A helical minibinder against a lipocalin-like protein from Rhodobacterales

A tryptophan, the largest of the side chains, sits on a helix of the target, a lipocalin-like domain protein from Rhodobacterales. Glutamates, an isoleucine and a tyrosine lie nearby, and strands and loops complete the site. The binder is a helical miniprotein of 72 residues. All structures and outcomes here come from computation, and no affinity has been measured.

Target sequence: MLVALLAGCAAPSLPRAPLPLRNPTAPVASQLDATLARLSGDWVVVQGAGMAPGTALGFGPGSVRIGGAALPASDTGKGRLMLGGQAVWVHWLDADNRTAAMGDPGGGRVWIMDRTGAPGERLTAAREILSWYGYDLARLEAR

Starting binder sequence: MTEKERLTKKYEKEVVKLAEKKYGDSKEGKIMTAAIDKPFLGLVNEIDPEANDEEYEESLDVILKRFKKRLG

Here is the predicted structure of the unmutated complex.
Amino acid sequence: MLVALLAGCAAPSLPRAPLPLRNPTAPVASQLDATLARLSGDWVVVQGAGMAPGTALGFGPGSVRIGGAALPASDTGKGRLMLGGQAVWVHWLDADNRTAAMGDPGGGRVWIMDRTGAPGERLTAAREILSWYGYDLARLEAR
Amino acid sequence: MTEKERLTKKYEKEVVKLAEKKYGDSKEGKIMTAAIDKPFLGLVNEIDPEANDEEYEESLDVILKRFKKRLG
């Protein structure tokens, strides 16, 4: 965090900065009824940017393991989490807790994860929701 | 129920109808319709908490217009 105030970050005047994964003027929200508890257990990334397909995630109380690294995890309400000190929003969590679309609305990471790695028709729903929120789906890598 | 709650339910019903029309009644279509309701509610939660009922409805109109564009 800057003392600045400057506004964020600082360097929006530099056109060579990496392009964000999300259109910053698009309306965005998190899924209000998504919770860290509903995410409990194991997941694998099926598509992502800033989070590679095939990455395993394991959510537990107060923690998430991403790949081999265990990080603190907390639920800040309304589908918004802190994972390892970074804000991550649950943009969509399937009603049966099988597939989820996750993202950093600041544009640093976005991914779709699934309990089995084979989301079927839920992949289309996850991609559509991310598109609604302004994420650039062309930048998602898939296996 | 408050006027804002009534308006929200009225507009949510319209969004769900649009989604049902676009995606149909198949298993896959029902998954899509259920999924689309979530961003509607999420965006409504971002409406200015200081809005009066008229300002709230104007914000709902903007949200619905976006959904009509994507679903129509």
């Amino acid at each position: 965090m800057l003392v600045a105030l400057l506004a964020g970050c600082a360097a929006p005047s530099l056109p060579r900065a990496p392009l964000p994964l999300r259109n910053p003027t698009a309306p965005v929200a998190s899924q209000l009824d998504a919770t860290l508890a509903r995410l409990s257990g194991d997941w694998v990334v099926v598509q992502g940017a800033g989070m590679a397909p095939g990455t395993a995630l394991g959510f537990g109380p107060g923690s998430v393991r991403i790949g081999g690294a265990a990080l603190p995890a907390s639920d800040t309400g309304k589908g918004r989490l802190m994972l390892g000190g970074q804000a991550v929003w649950v943009h969509w969590l399937d009603a049966d807790n099988r597939t989820a679309a996750m993202g950093d609305p600041g544009g640093g990471r976005v991914w779709i994860m699934d309990r089995t790695g084979a989301p079927g028709e839920r992949l289309t729903a996850a991609r559509e929701i991310l598109s609604w929120y302004g994420y650039d789906l062309a930048r998602l890598e898939a296996r | 129920m408050t006027e804002k709650e009534r308006l929200t339910k009225k507009y949510e019903k319209e969004v769900v109808k649009l989604a049902e029309k676009k995606y149909g009644d198949s298993k896959e279509g029902k998954i899509m319709t259920a999924a689309i309701d979530k961003p509607f509610l999420g965006l409504v939660n971002e409406i200015d908490p200081e809005a009066n009922d008229e300002e709230y409805e104007e914000s709902l109109d903007v949200i619905l217009k976006r959904f009509k564009k994507r679903l129509g």

That tryptophan is the target's Trp132, and at the start the binder's Ile36, Phe67, Arg70 and Leu71 gather around it. The binder's second helix runs across the site, with Lys38 and Glu46 forming salt bridges to the target's Asp33 and Arg80. Each mutant is built on the best design so far and compared with it.

The first mutant has arginine in place of Tyr23, aspartate in place of Glu28 and tryptophan in place of Leu41, and is far less likely to bind, by the model. Glu28 had rested against the target's Glu121, while Tyr23 and Leu41 only grazed the target's Glu128 and Leu32. The mutant cannot be placed reliably, so the responsible change is unknown.

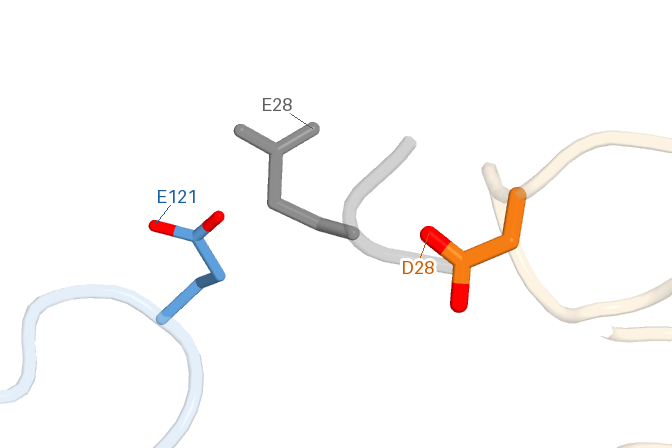
Aspartate in place of Glu28 near Glu121, overlaid on the earlier design's pose, with the old side chain gray, the new one orange and target residues blue. Dashes in these pictures mark polar contacts in a single prediction; the discussion ignores those that don't recur across predictions.

Histidine in place of Ile31, with arginine in place of Asn45, is predicted to weaken binding greatly. Ile31 had lightly touched the target's Glu121 and Ala125, and Asn45 had lain against its Leu32. Again no trustworthy pose emerges, and either change could be the cause.

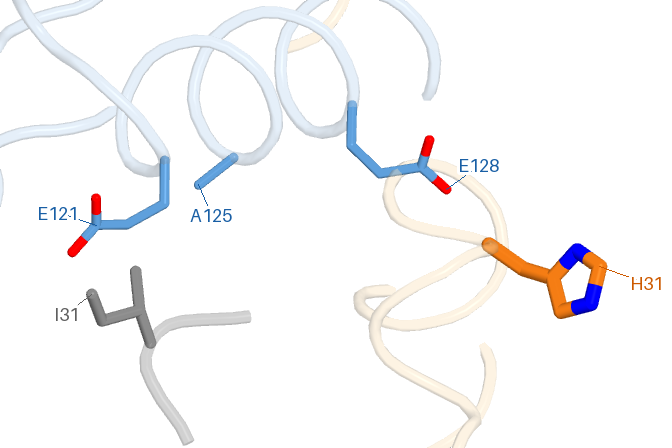
Histidine in place of Ile31, overlaid on the earlier pose, with the target's Glu121, Ala125 and Glu128.

With lysine in place of Glu28 and tryptophan in place of Ile36, predicted affinity increases. Lys28 lies against the target's Glu121 and Thr124, makes a backbone hydrogen bond with Glu121, and removes a negative charge from an acidic neighborhood. Trp36 keeps the contact with the target's Trp132 and also reaches Glu128, donating a hydrogen bond. Either change could account for the gain. Both are carried forward in what is now the best design so far.

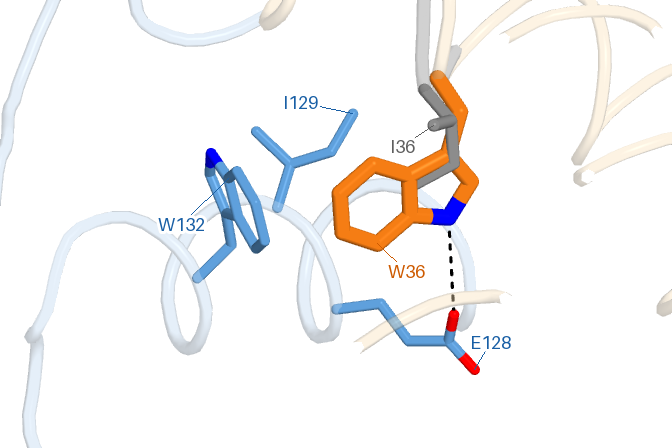
Tryptophan in place of Ile36, with the target's Glu128, Ile129 and Trp132.

Glutamine in place of Met32, tyrosine in place of Phe67 and leucine in place of Arg70 leave predicted affinity about the same. Met32 had spanned the target's Thr124, Ala125 and Glu128; glutamine keeps Ala125 and hydrogen-bonds to the backbone of Glu121. Tyr67 and Leu70 still press on the target's Trp132, but Arg70's salt bridge to Glu128 is gone, which suggests that it is dispensable. The changes are not kept.

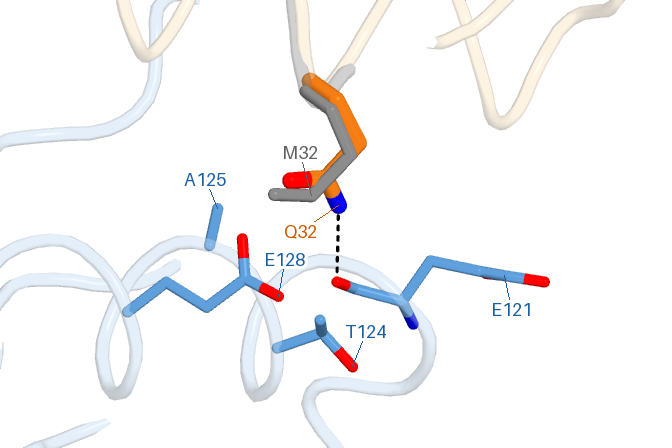
Glutamine in place of Met32, with the target's Glu121, Thr124, Ala125 and Glu128.

Isoleucine in place of Lys28, tryptophan in place of Asn45 and valine in place of Phe67 make a much poorer predicted binder. Ile28 touches the target's Glu121 but loses the hydrogen bond and Thr124. Trp45 meets the target's Leu32 and Lys78, as asparagine did, and Val67 offers less surface to Trp132. The binder's Tyr23 and Trp36 also lose hydrogen bonds to the target's Glu128, so the damage may extend beyond the changed positions.

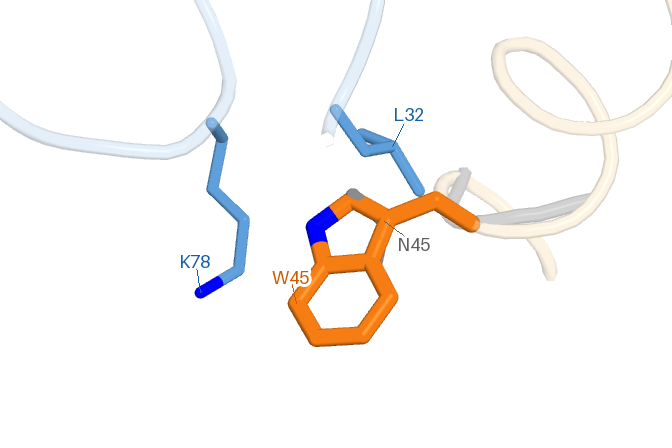
Tryptophan in place of Asn45, with the target's Leu32 and Lys78.

Asparagine in place of Met32, together with tryptophan in place of Asn45, is expected to hurt badly. The short Asn32 reaches only the target's Ala125, giving up Thr124 and Glu128, and the binder's Trp36 loses its hydrogen bond to Glu128. Trp45 again finds no new partner. Its presence in both this mutant and the previous one casts suspicion on bulk at 45, without isolating it.

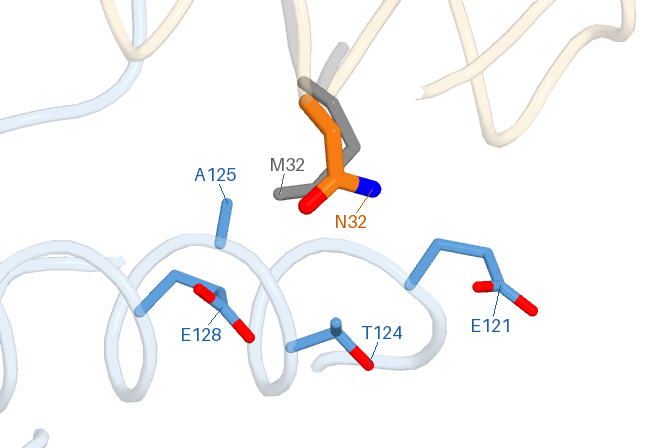
Asparagine in place of Met32, with the target's Glu121, Thr124, Ala125 and Glu128.

Predicted affinity decreases sharply with histidine in place of Tyr23, lysine in place of Met32 and isoleucine in place of Phe67. His23 preserves a hydrogen bond to the target's Glu128, and Ile67 still meets Trp132. Lys32 gains a salt bridge to the target's Glu121 but leaves Glu128, which also loses its pairing with the binder's Arg70. These contacts hardly explain so large a fall, though isoleucine, like valine, may be a poor substitute for the ring at 67.

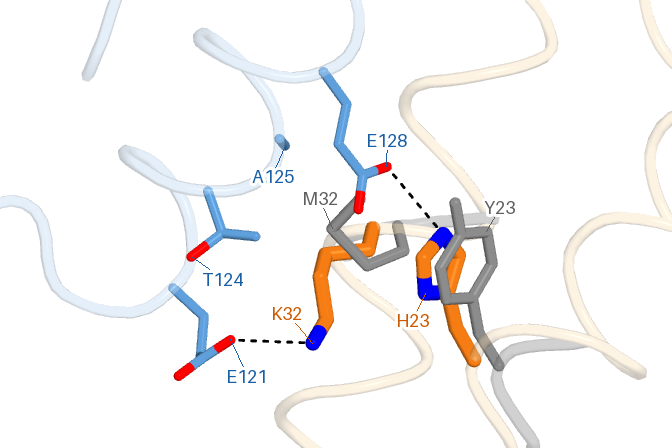
Lysine in place of Met32 and histidine in place of Tyr23, with the target's Glu121, Thr124, Ala125 and Glu128.

Methionine in place of Phe67 and isoleucine in place of Arg70 make no clear difference to predicted binding. Both lie against the target's Trp132, and the salt bridge from 70 to Glu128 is again lost at no evident net cost. Position 67 apparently does not require a ring, perhaps because flexible methionine can follow the face of the tryptophan. Neither change is retained.

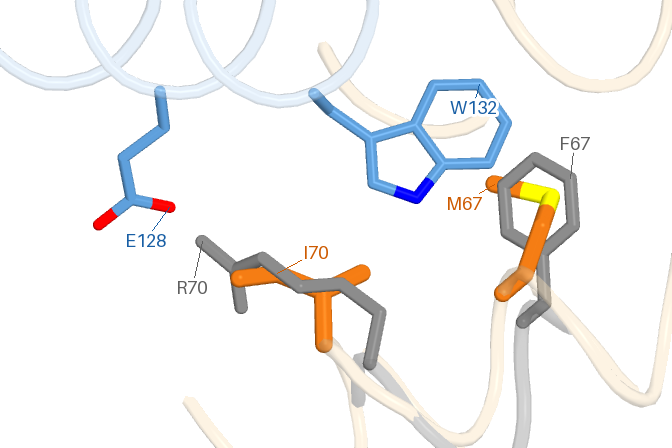
Isoleucine in place of Arg70 and methionine in place of Phe67, with the target's Glu128 and Trp132.

A mutant with glutamine in place of Ala34, methionine in place of Trp36 and leucine in place of Pro39 is more likely to bind, by the model. Ala34 had no lasting contact, whereas Gln34 reaches a target strand, hydrogen-bonding to Trp92 and the backbone of Leu93 and touching Ala95. Met36 gives up the target's Glu128 but stays on Trp132. Leu39 keeps proline's contacts with the target's Ile129 and Tyr133 and adds Trp132; it also restores a backbone NH, which may steady the second helix. The binder's Ile31 now meets the target's Trp92. The credit cannot be divided, and all three changes pass into the new best design so far.

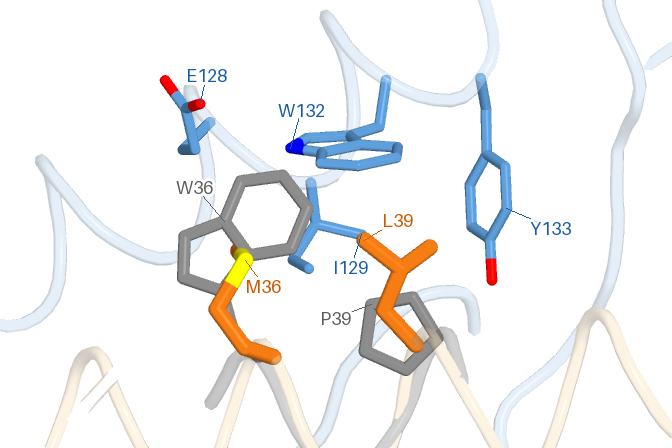
Leucine in place of Pro39 and methionine in place of Trp36, with the target's Glu128, Ile129, Trp132 and Tyr133.

Predicted affinity holds roughly steady with aspartate in place of Asn45 and leucine in place of Ile63. Asp45, similar in size to asparagine, stays against the target's Leu32 and turns a hydrogen bond to Lys78 into a salt bridge. Such a pair may gain little if water competes for both charges. Position 63 has no persistent target contact either way, and the changes are set aside.

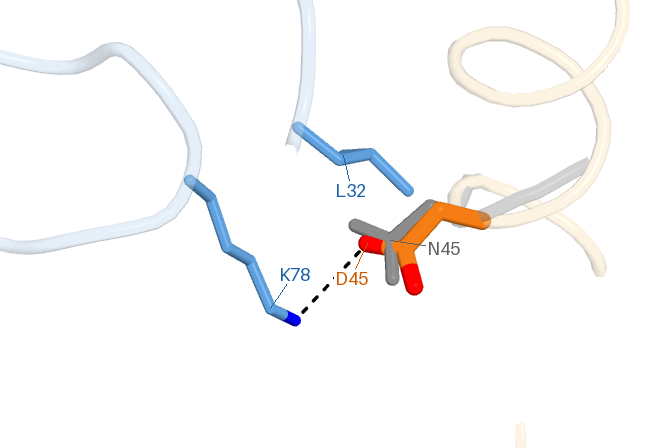
Aspartate in place of Asn45, with the target's Leu32 and Lys78.

Leucine in place of Lys28, with alanine in place of Gly42, is expected neither to help nor to hurt. Leu28 covers the target's Glu121 and Thr124 without the hydrogen bond, so a positive charge seems unnecessary here. Ala42, like glycine, only brushes the target loop from Ala29 to Leu32, and the binder's Gln34 loses its bond to the target's Leu93. Lys28 and Gly42 stay.

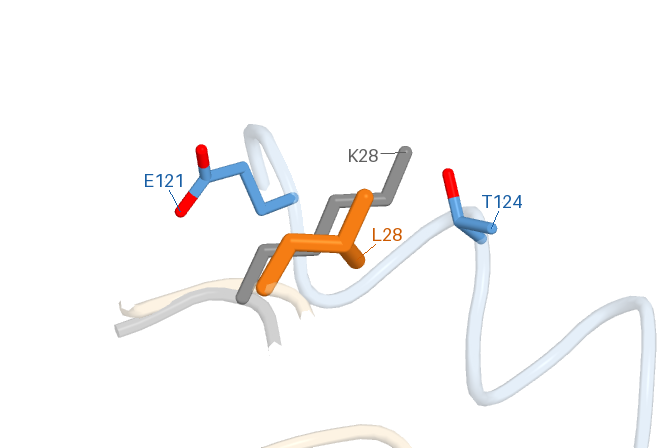
Leucine in place of Lys28, with the target's Glu121 and Thr124.

Arginine in place of Lys28 and lysine in place of Arg70 give an essentially equivalent predicted binder, which is not adopted. Arg28 keeps the backbone hydrogen bond with the target's Glu121 but leaves Thr124. Lys70 loses the polar links to the target's Glu128 and Ser131 while remaining on Trp132, in line with the earlier leucine and isoleucine there.

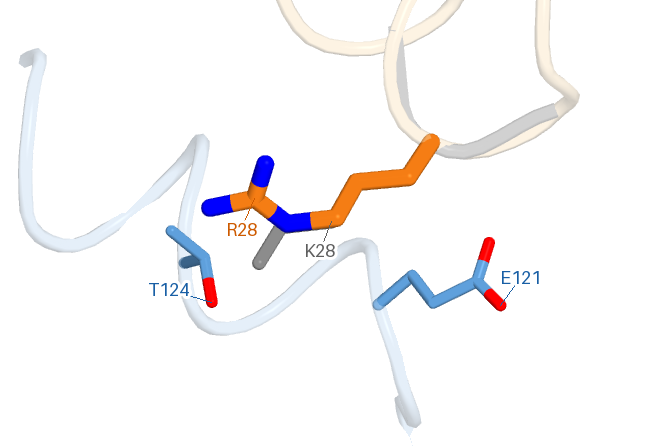
Arginine in place of Lys28, with the target's Glu121 and Thr124.

Glutamate in place of Ile31, tryptophan in place of Leu41 and tryptophan in place of Arg70 are predicted to weaken binding severely. No dependable pose remains. Ile31 had rested on the target's Trp92 and Arg122, and a carboxylate may suit that aromatic neighbor poorly. The large rings at 41, near the target's Leu32, and at 70, beside its Trp132, are equally plausible causes.

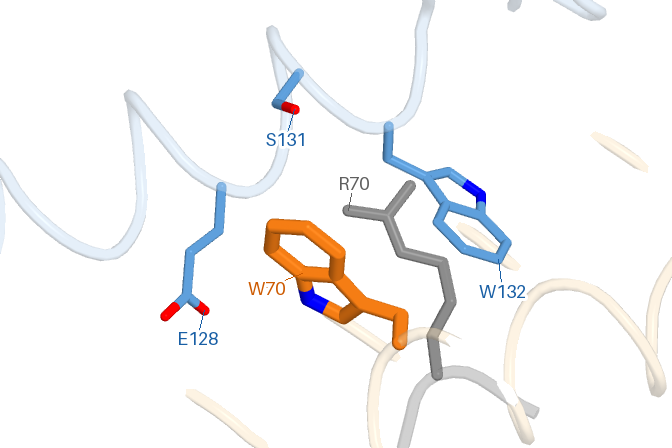
Tryptophan in place of Arg70, with the target's Glu128, Ser131 and Trp132.

With glutamine in place of Lys28 and phenylalanine in place of Leu39, the design is less likely to bind, by the model. Gln28 touches the target's Glu121 but loses both the hydrogen bond and Thr124. Phe39 meets the target's Ile129, Trp132 and Tyr133, as leucine did, yet the binder's Arg66 no longer lies against the target's Pro27 and Trp132. The larger ring may push the third helix away, although the change at 28 could also be responsible.

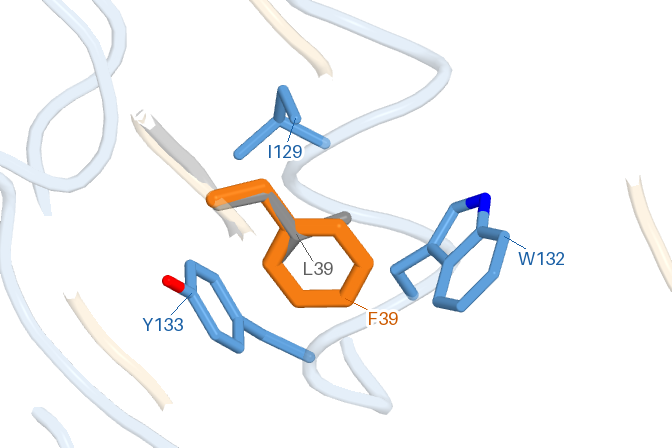
Phenylalanine in place of Leu39, with the target's Ile129, Trp132 and Tyr133.

Leucine in place of Tyr23 and proline in place of Arg66 have little effect on predicted affinity. Position 23 gives up only a glancing contact with the target's Glu128. Pro66 stays on the target's Trp132 but loses Pro27 and the hydrogen bond to the Trp132 backbone. Proline usually strains a helix, and the contacts do not explain this tolerance. Neither change is kept.

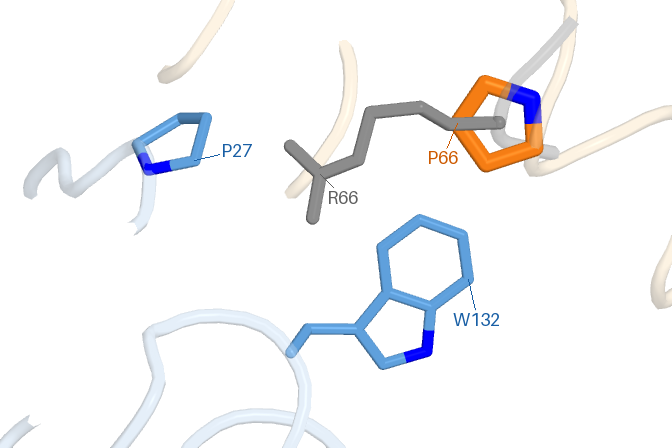
Proline in place of Arg66, with the target's Pro27 and Trp132.

The model finds binding about as likely with phenylalanine in place of Leu41 and methionine in place of Arg66. Phe41 merely skims the target's Leu32, as leucine did. Met66, like proline, retains only the target's Trp132, suggesting that arginine's additional contacts contribute little. The best design so far stands.

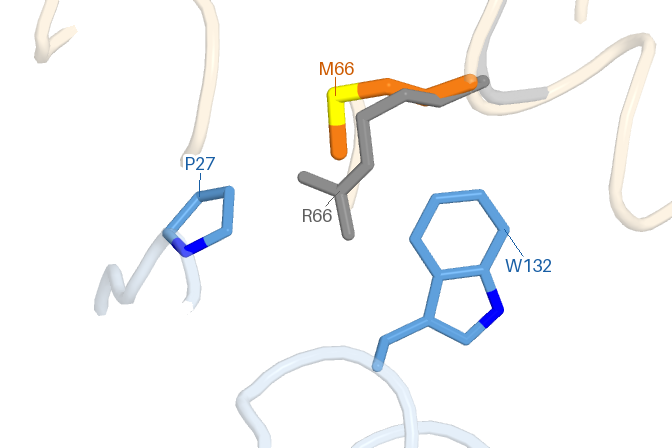
Methionine in place of Arg66, with the target's Pro27 and Trp132.

Arginine in place of Lys27, with tyrosine in place of Leu41, leaves predicted binding much as it was. Lys27 already sat near the like charge of the target's Arg122. Arg27 gains a salt bridge to the target's Glu121 but also approaches its Arg98, so attraction and repulsion may cancel. Tyr41 stays at the fringe of the target's Leu32, and both changes are dropped.

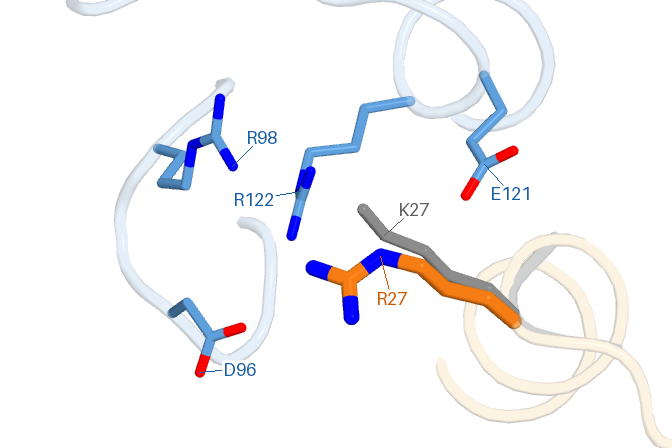
Arginine in place of Lys27, with the target's Asp96, Arg98, Glu121 and Arg122.

Phenylalanine in place of Gly42, tryptophan in place of Asn45 and leucine in place of Phe67 yield a far poorer predicted binder. Phe42 presses on the target's Leu32, while Trp45 loses that residue and its hydrogen bond to Lys78. Leu67 still touches the target's Trp132. The binder's Gln34 loses its hold on the target's Trp92, Leu93 and Ala95, which suggests that the added bulk levers the second helix out of position.

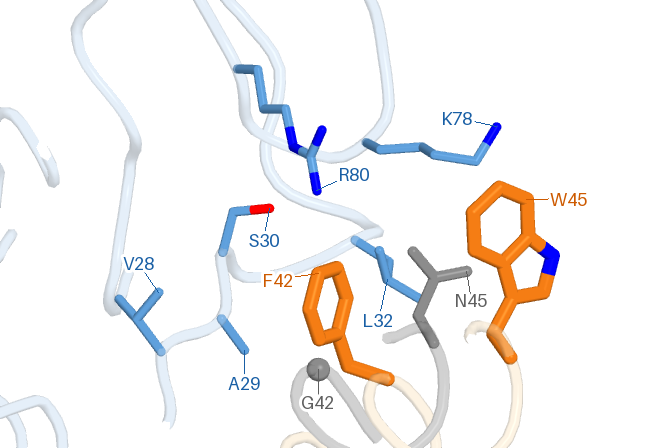
Phenylalanine in place of Gly42 and tryptophan in place of Asn45, with the target's Val28, Ala29, Ser30, Leu32, Lys78 and Arg80.

The best design overall differs from the start by Lys28, Gln34, Met36 and Leu39. It is a far better predicted binder, with a confidently modelled interface.

Final binder sequence: MTEKERLTKKYEKEVVKLAEKKYGDSKKGKIMTQAMDKLFLGLVNEIDPEANDEEYEESLDVILKRFKKRLG

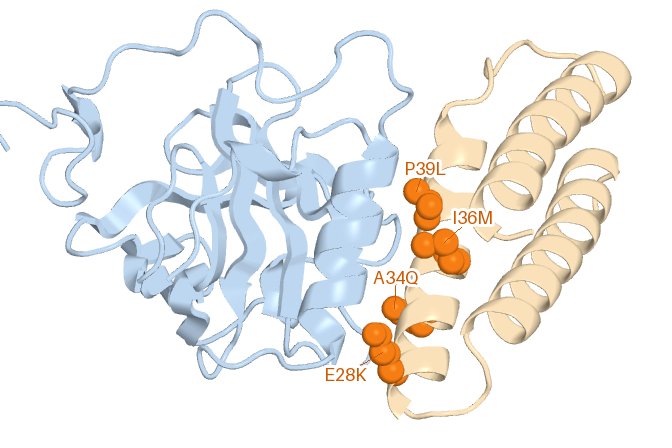
The whole final complex, with the target pale blue, the binder pale orange and the side chains that differ from the start as orange spheres.

The predictions favor a nonpolar cover over the target's Trp132, Ile129 and Tyr133, supplied by methionine at binder position 36, leucine at 39 and phenylalanine at 67, where tyrosine or methionine also serves. Positions 66 and 70 complete the cover and tolerate losing their polar bonds. Along the second helix, the favored arrangement has lysine, arginine or leucine at 28 beside the target's Glu121, methionine or glutamine at 32 over its Ala125, and isoleucine at 31 and glutamine at 34 against its Trp92. Near the target's Leu32 and Lys78, it has glycine or alanine at 42 and asparagine or aspartate at 45. The salt bridges from the binder's Lys38 and Glu46 remain, but are untested.

The predictions disfavor large side chains at 42 and 45, tryptophan at 41 or 70, histidine or glutamate at 31, asparagine or lysine at 32, branched aliphatic residues at 67 and, less strongly, phenylalanine at 39. Each appears only alongside other changes, so these cautions are inferences. In the model, this target rewards a close fit of moderately sized side chains more clearly than it rewards extra salt bridges.